# Fitting a nanobody to a charged helical surface on Rap1a

How does a binder grip a surface whose side chains are mostly comfortable in water? This site on a Pseudomonas Rap1a immunity protein domain-containing protein mixes glutamates and arginines around a small nonpolar patch. Covering it means replacing lost water with suitable polar partners.

The target sequence is: MKTSNLAWIALSVIAGVLPMEHASADPDCSEPILKAEWGKEKVGTSYFTQGTYDSLQVYLDRAGCTYGPADTERILQEILARYESAPEWTSPKLNAQQMRDSVRFQLECQLSQSPIPDPITLEPRRQGVSLDAFKKMNCNTP

The starting nanobody is: EVQLVESGGGVVQPGGSLRLSCVASRILSSGSYMAWYRQTPGNQRDWLATIAPSGRKTYADSVKGRFTVSRDNAKNTVYLQMNSLRPEDTALYYCRDVYGDYWGQGTLVTVSS

The predicted pose of the binder on its target:
């Protein structure tokens, strides 16, 4: 270890750099989505919704991170970038803007819950006219 | 309204590199997410990469480690650096302003011997 003292002292001065991957960021939460995957949700828990919808299951990175409604737009743009072009992102009744608006309301509603659902589920085909309507139904509109 | 113009496409050999540019007609605000896609004939557009206003980047698994997205707000420009290119990377490449849903015209990349 004769020369390691000088090398180690230099590395020790930089040591905070080397273990960056374990000290992980500051709670920067700038990468909110760990993964997302399509599934099918049985939508028919109420008389006003029926059938099976394509559902995007969004898993947030919660290690040291908290989220809220203020994060809606930044999470939404990540989702739109990746999934708006997917075959599952479609509706027999809603146009593209209506699907975006509905997903925005669904996301904001779920981000307002305590605890926030894990995963968050987003259904482009689900009709929704306002955030308040979603909130009254525990984020499950007809 | 934002108009986007991609450039930098061309013909390269496998293993080669290209840098694509996407110039916006308006300042890319600190609030705008920008993304890159590619499309082959008869298929839907595939998402490749997103860059957040903060500069944070995300990538599709198929390009992670080979492609790098970046932005230069002073030049209203988003870049896609493509390394280790493969024949399956041959496609028409598009950039997008995600918030406004604006698309460029595309720039063609051909990877062939």
């Amino acid at each position: 270890m004769k020369t390691s003292n000088l090398a180690w002292i230099a590395l020790s001065v930089i040591a905070g750099v080397l273990p960056m991957e374990h000290a992980s960021a500051d709670p920067d939460c700038s990468e909110p989505i760990l993964k997302a995957e399509w599934g099918k949700e049985k939508v028919g828990t109420s008389y006003f919704t029926q059938g099976t919808y394509d559902s995007l299951q969004v898993y947030l990175d919660r290690a040291g991170c908290t989220y809220g409604p203020a994060d809606t737009e930044r999470i939404l743009q990540e989702i739109l970038a990746r999934y708006e072009s997917a075959p599952e992102w479609t509706s027999p009744k809603l146009n593209a803007q209506q699907m975006r608006d509905s997903v925005r309301f669904q996301l904001e509603c779920q981000l307002s819950q305590s605890p926030i659902p894990d995963p968050i589920t987003l259904e482009p085909r689900r009709q929704g006219v306002s955030l308040d309507a979603f909130k009254k139904m525990n984020c499950n509109t007809p | 309204e934002v108009q986007l113009v991609e450039s930098g496409g061309g013909v390269v050999q496998p293993g080669g590199s290209l840098r694509l540019s996407c110039v916006a007609s308006r300042i890319l605000s600190s609030g705008s997410y920008m993304a890159w896609y590619r499309q082959t004939p008869g298929n839907q557009r595939d998402w490749l990469a997103t860059i957040a206003p903060s500069g944070r980047k995300t990538y599709a698994d198929s390009v992670k480690g080979r492609f790098t997205v970046s932005r230069d707000n002073a030049k209203n420009t988003v870049y896609l650096q493509m390394n280790s290119l493969r024949p399956e990377d041959t496609a028409l490449y598009y950039c997008r302003d995600v918030y406004g849903d604006y698309w460029g015209q595309g720039t063609l990349v051909t990877v062939s011997s």

Numbering is sequential along each chain, not by an antibody scheme. All structures and outcomes here are computed predictions, untested by experiment.

At the start, binder Y33, W47, V98 and Y99 lie along the target helix that carries E73 through R82. Binder R56 pairs with target E31 and E78, binder R96 with target E84, and binder D101 with target R100. Each trial alters the template, the best design so far, and is compared with it.

## Trial 1: R56->Y

The predicted binding outcome for R56->Y, relative to the template, is a large loss. In CDR2, R56 rests against target S30 and E31, hydrogen bonds to the S30 backbone and forms salt bridges with E31 and E78. The variant cannot be placed reliably, perhaps because a neutral ring lacks arginine's charge and flexible reach.

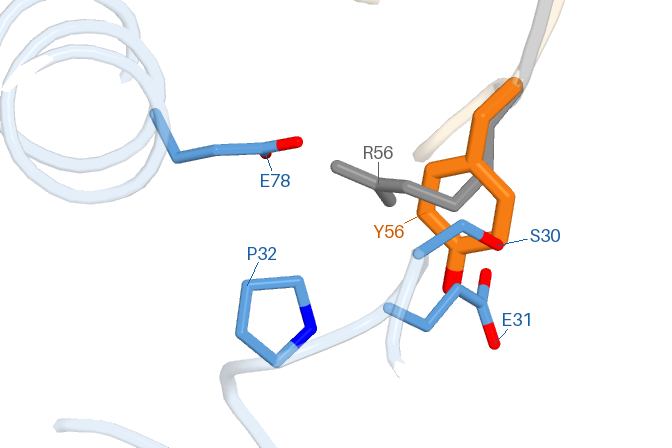
R56->Y laid onto the earlier pose, with the old side chain gray, the new one orange and target S30, E31, P32 and E78 blue. Each close-up shows one of several predicted models, with close polar atoms joined by dashes; the text follows the consensus of the predictions, so the two can differ.

## Trial 2: M34->R and V98->L

The binder bearing M34->R and V98->L is predicted to stick far worse than the template. M34 in CDR1 has no consistent target contact, while V98 in CDR3 nestles against target Q77, L80 and A81. No dependable complex emerges. Leucine may crowd the patch or arginine may disturb the nanobody's core, but the effects cannot be separated.

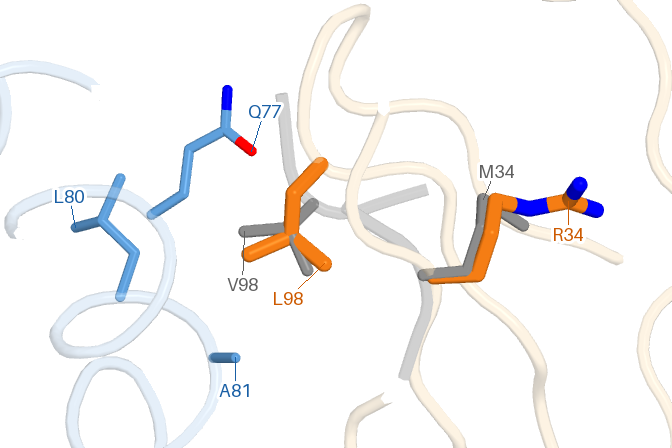
M34->R and V98->L, with target Q77, L80 and A81.

## Trial 3: G31->T and Y99->G

The variant with G31->T and Y99->G is expected to gain affinity. In CDR1, G31 only grazes target Q77, whereas T31 hydrogen bonds to it through its backbone. In CDR3, position 99 gives up ring contacts with target E73 and Q77 and gains a backbone hydrogen bond to target R100. Binder R56 stops leaning on target E31. This trial alone cannot assign credit, and both changes enter the template.

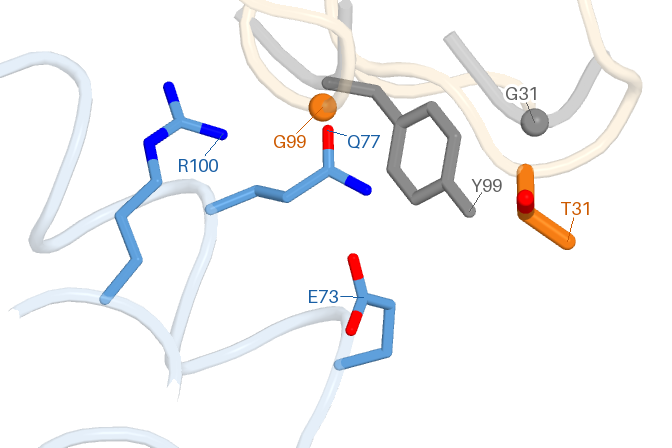
G31->T and Y99->G, with target E73, Q77 and R100.

## Trial 4: Y33->L

Against the target, the modelled Y33->L variant performs far worse than the template. Y33 in CDR1 lies across target R74, Q77 and E78, with its hydroxyl bonded to the R74 backbone and its own backbone to Q77. Leucine offers neither a flat ring nor a polar tip, which may explain why it yields no convincing binding arrangement.

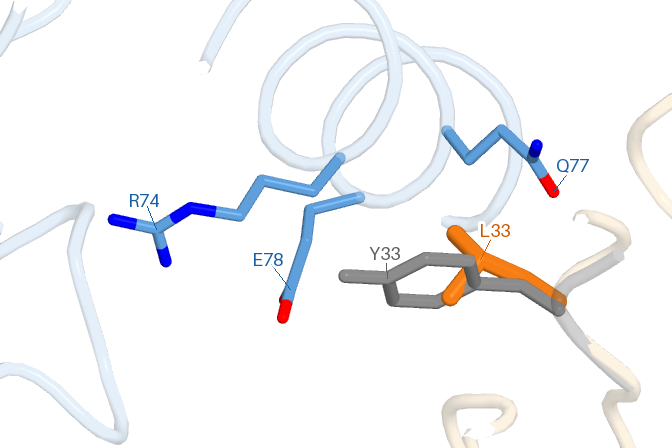
Y33->L laid onto the earlier pose, beside target R74, Q77 and E78.

## Trial 5: V98->Y

By prediction, V98->Y likely disfavors complex formation, and strongly. V98 fits against target Q77, L80 and A81, and its backbone now hydrogen bonds to target R100. The variant's placement is uncertain, but a spot that suits compact valine plausibly has no room for tyrosine.

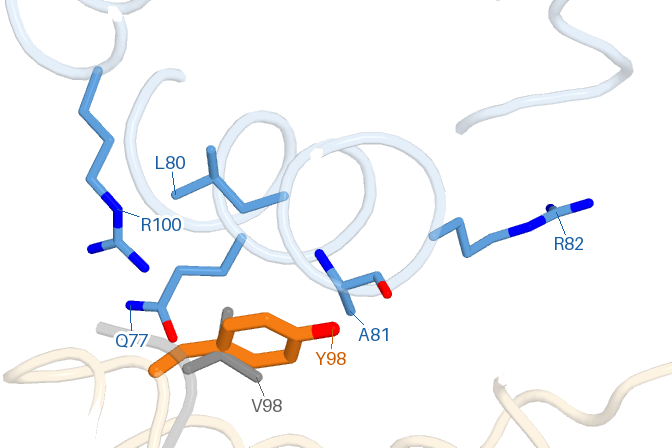
V98->Y laid onto the earlier pose, near target Q77, L80, A81 and R100.

## Trial 6: R56->T

Seemingly, the R56->T variant's computed affinity is far lower than the template's. Here R56 lies against target S30 and hydrogen bonds to its backbone; with threonine, no trustworthy complex appears. Threonine is probably too short to reach this loop, and the tyrosine result suggests that size alone is not enough.

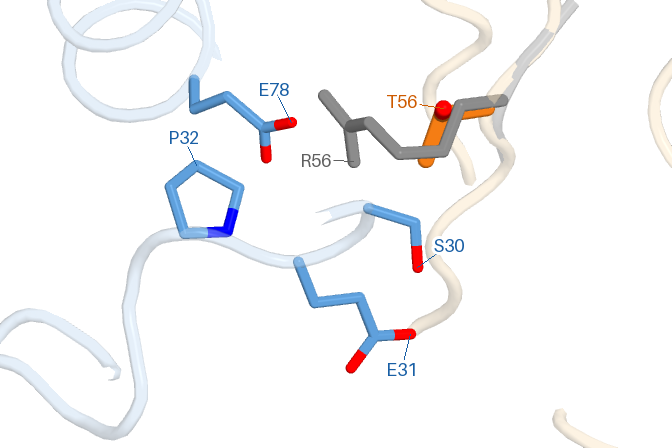
R56->T laid onto the earlier pose, near target S30, E31 and E78.

## Trial 7: T31->R and S32->E

For T31->R with S32->E, the predicted binding outcome is a loss. R31 keeps the backbone hydrogen bond to target Q77, E32 skims that residue as serine does, and binder R56 regains contact with target E31. These contacts do not explain the decline, and neither CDR1 change can be singled out.

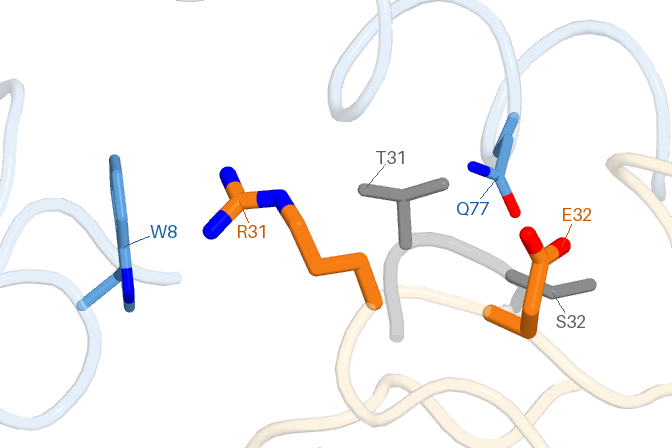
T31->R and S32->E, with target W8 and Q77.

## Trial 8: Y33->T

The binder bearing Y33->T is expected to stick far worse than the template. Its position on the target is unresolved. Threonine keeps a hydroxyl, but on a stalk presumably too short to span target R74, Q77 and E78 as tyrosine does.

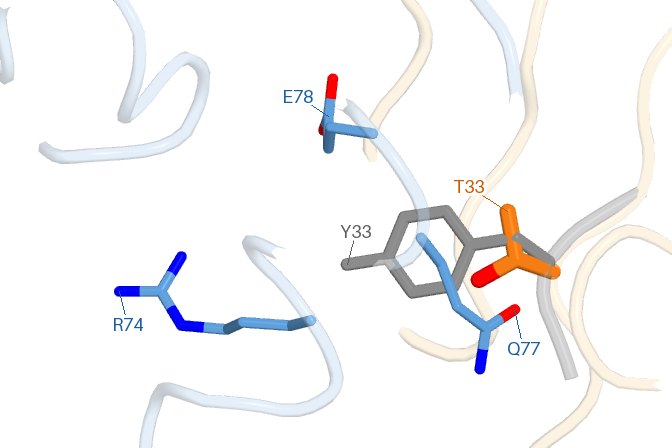
Y33->T laid onto the earlier pose, beside target R74, Q77 and E78.

## Trial 9: Y33->H

The Y33->H variant is predicted to keep roughly the template's affinity. Histidine still covers target R74, Q77 and E78 and retains the backbone bond to Q77. It loses the hydrogen bond to R74 but makes side-chain bonds to Q77 and E78, so a smaller polar ring appears to be an even trade. The template keeps Y33.

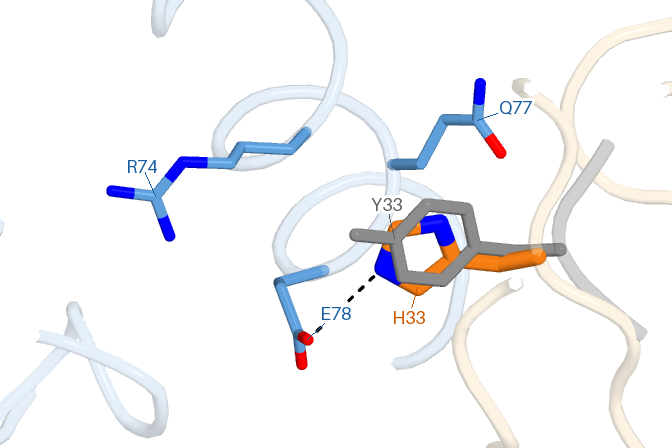
Y33->H, with target R74, Q77 and E78.

## Trial 10: Y33->F

In the prediction, the Y33->F variant performs far worse than the template. Phenylalanine lacks only the hydroxyl that bonds to the backbone of target R74, yet no reliable complex results. Read alongside histidine, this suggests that the ring needs a hydrogen-bonding group among such polar neighbors.

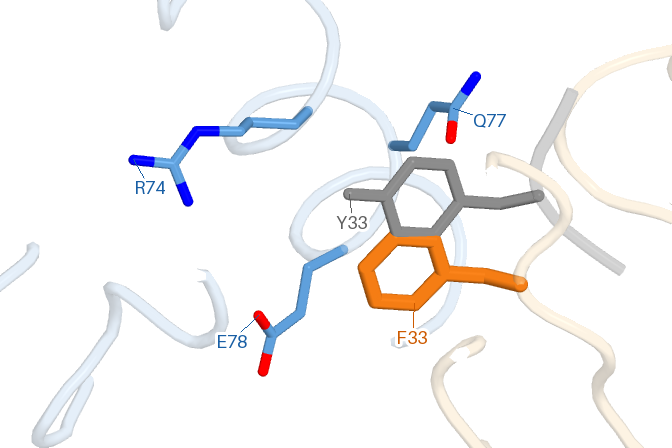
Y33->F, with target R74, Q77 and E78.

## Trial 11: S32->I

As modelled, S32->I likely disfavors complex formation. Both serine and isoleucine merely brush target Q77, but neighboring binder T31 loses its backbone hydrogen bond to that residue. A bulky, branched side chain may shift CDR1 while adding no useful contact of its own.

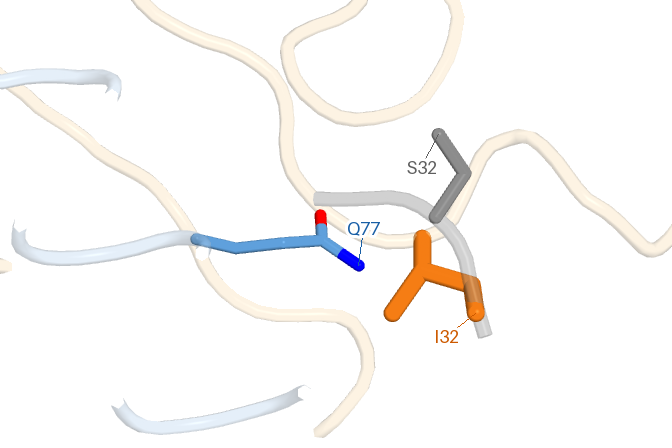
S32->I, with target Q77.

## Trial 12: V98->Q

The V98->Q variant's predicted affinity seems far lower than the template's. No well-defined binding geometry replaces valine's fit against target Q77, L80 and A81. Glutamine is longer and polar, so it may both crowd the patch and bury an amide without partners.

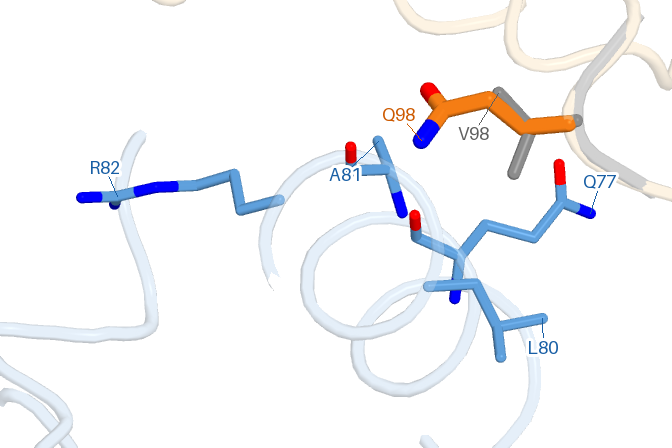
V98->Q laid onto the earlier pose, near target Q77, L80, A81 and R82.

## Trial 13: G99->Y

The computed binding outcome for G99->Y is a gain over the template. Glycine's backbone bond to target R100 gives way to one with Q77, and the restored ring lies against target E73 and Q77, plausibly helping by covering more helix. Binder R56 recovers its contact and salt bridge with target E31, while binder V98 loses contact with target A81.

This becomes the template. It differs from the start only by G31->T, so that change evidently helps, and trial 3 appears to have improved despite losing the tyrosine.

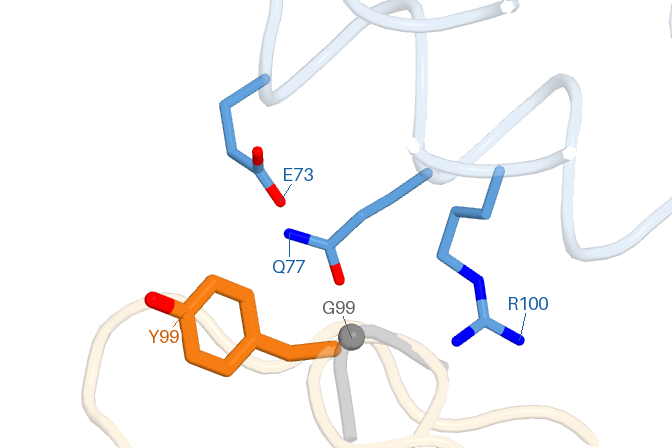
G99->Y, with target E73, Q77 and R100.

## Trial 14: D101->N

The binder bearing D101->N is predicted to stick better than the template. D101 in CDR3 forms a salt bridge with target R100 but also sits near negatively charged target E84. Asparagine, similar in shape but neutral, stays against R100, so relief from repulsion may outweigh the lost bridge.

The backbones of binder V98 and Y99 also gain hydrogen bonds to target R100, and V98 again meets target A81, although binder R56 lets go of target E31. The change joins the template.

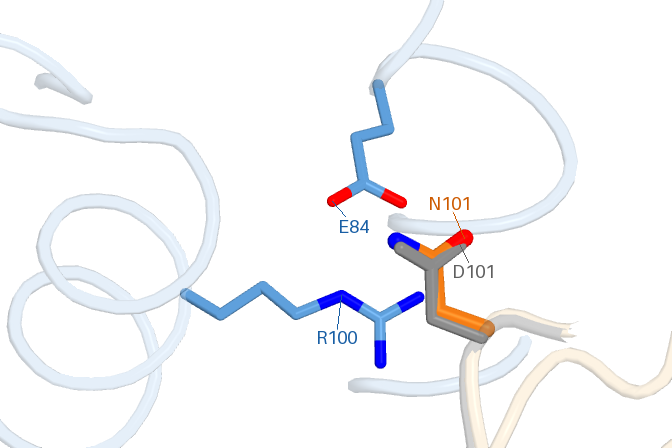
D101->N, with target E84 and R100.

## Trial 15: T50->N

The T50->N variant is expected to keep about the template's affinity. T50 in CDR2 makes only glancing contact with target E78 and A81, whereas asparagine hydrogen bonds to E78. The new bond may just repay the cost of stripping water from both partners. T50 stays.

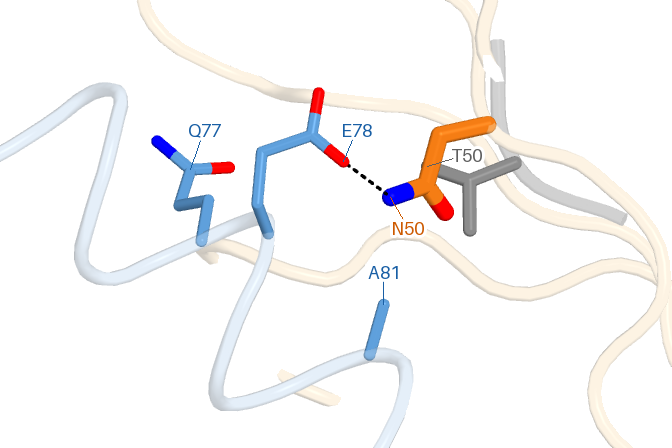
T50->N, with target Q77, E78 and A81.

## Trial 16: Y33->M

Against the target, the modelled Y33->M variant performs far worse than the template. Tyrosine covers target R74, Q77 and E78, while the methionine variant finds no credible placement, again pointing to a need for a polar ring. In this template Y33 lacks its hydrogen bond to R74, so that particular bond is unlikely to be the whole explanation.

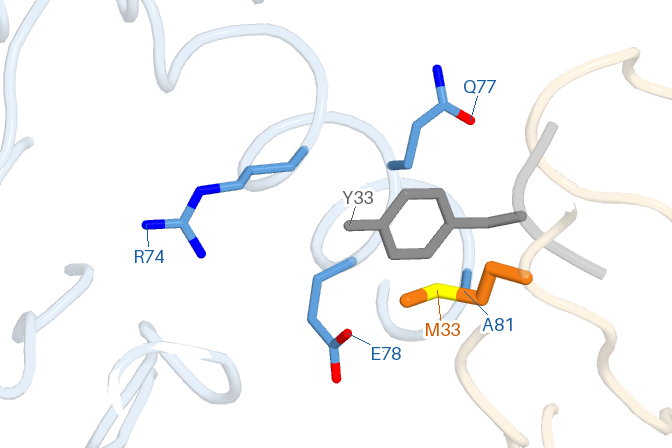
Y33->M laid onto the earlier pose, beside target R74, Q77, E78 and A81.

## The resulting design

The best design is the template from trial 14: EVQLVESGGGVVQPGGSLRLSCVASRILSSTSYMAWYRQTPGNQRDWLATIAPSGRKTYADSVKGRFTVSRDNAKNTVYLQMNSLRPEDTALYYCRDVYGNYWGQGTLVTVSS

It carries G31->T and D101->N and is predicted to bind far better than the start, with moderate confidence in the modelled interface.

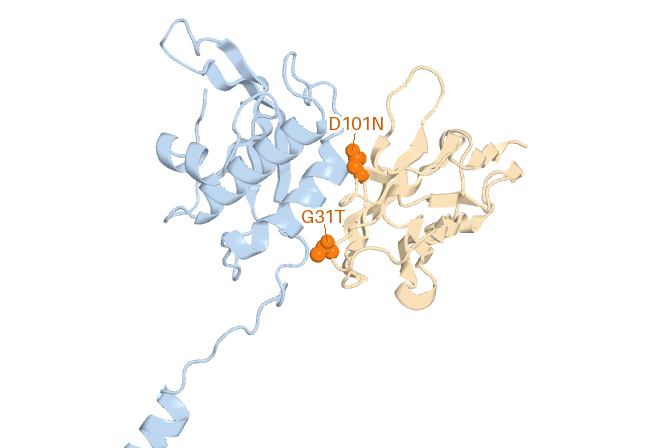
The whole final complex, with the target pale blue, the binder pale orange and the side chains from G31->T and D101->N as orange spheres.

## What this target wants

The predictions favor an interface built on binder positions 33, 56 and 98. Position 33 calls for a ring that can hydrogen bond, either tyrosine or histidine. Position 56 favors arginine over tyrosine or threonine; in the final model it reaches target S30 and pairs with D28. Position 98 favors compact, nonpolar valine against target L80 and A81.

Around these, the predictions prefer threonine to glycine at binder position 31, tyrosine to glycine at 99, and neutral asparagine to aspartate at 101. Binder Y37, Q44, W47, T58 and R96 also contact the target, but their preferences are untested.

The changes to avoid, by these predictions, are removing the ring or its polarity at 33, giving up arginine at 56, and adding bulk at 32 or 98. An acid at 101 is also disfavored: on a surface of mixed charge, a salt bridge has to be weighed against the like charge next door.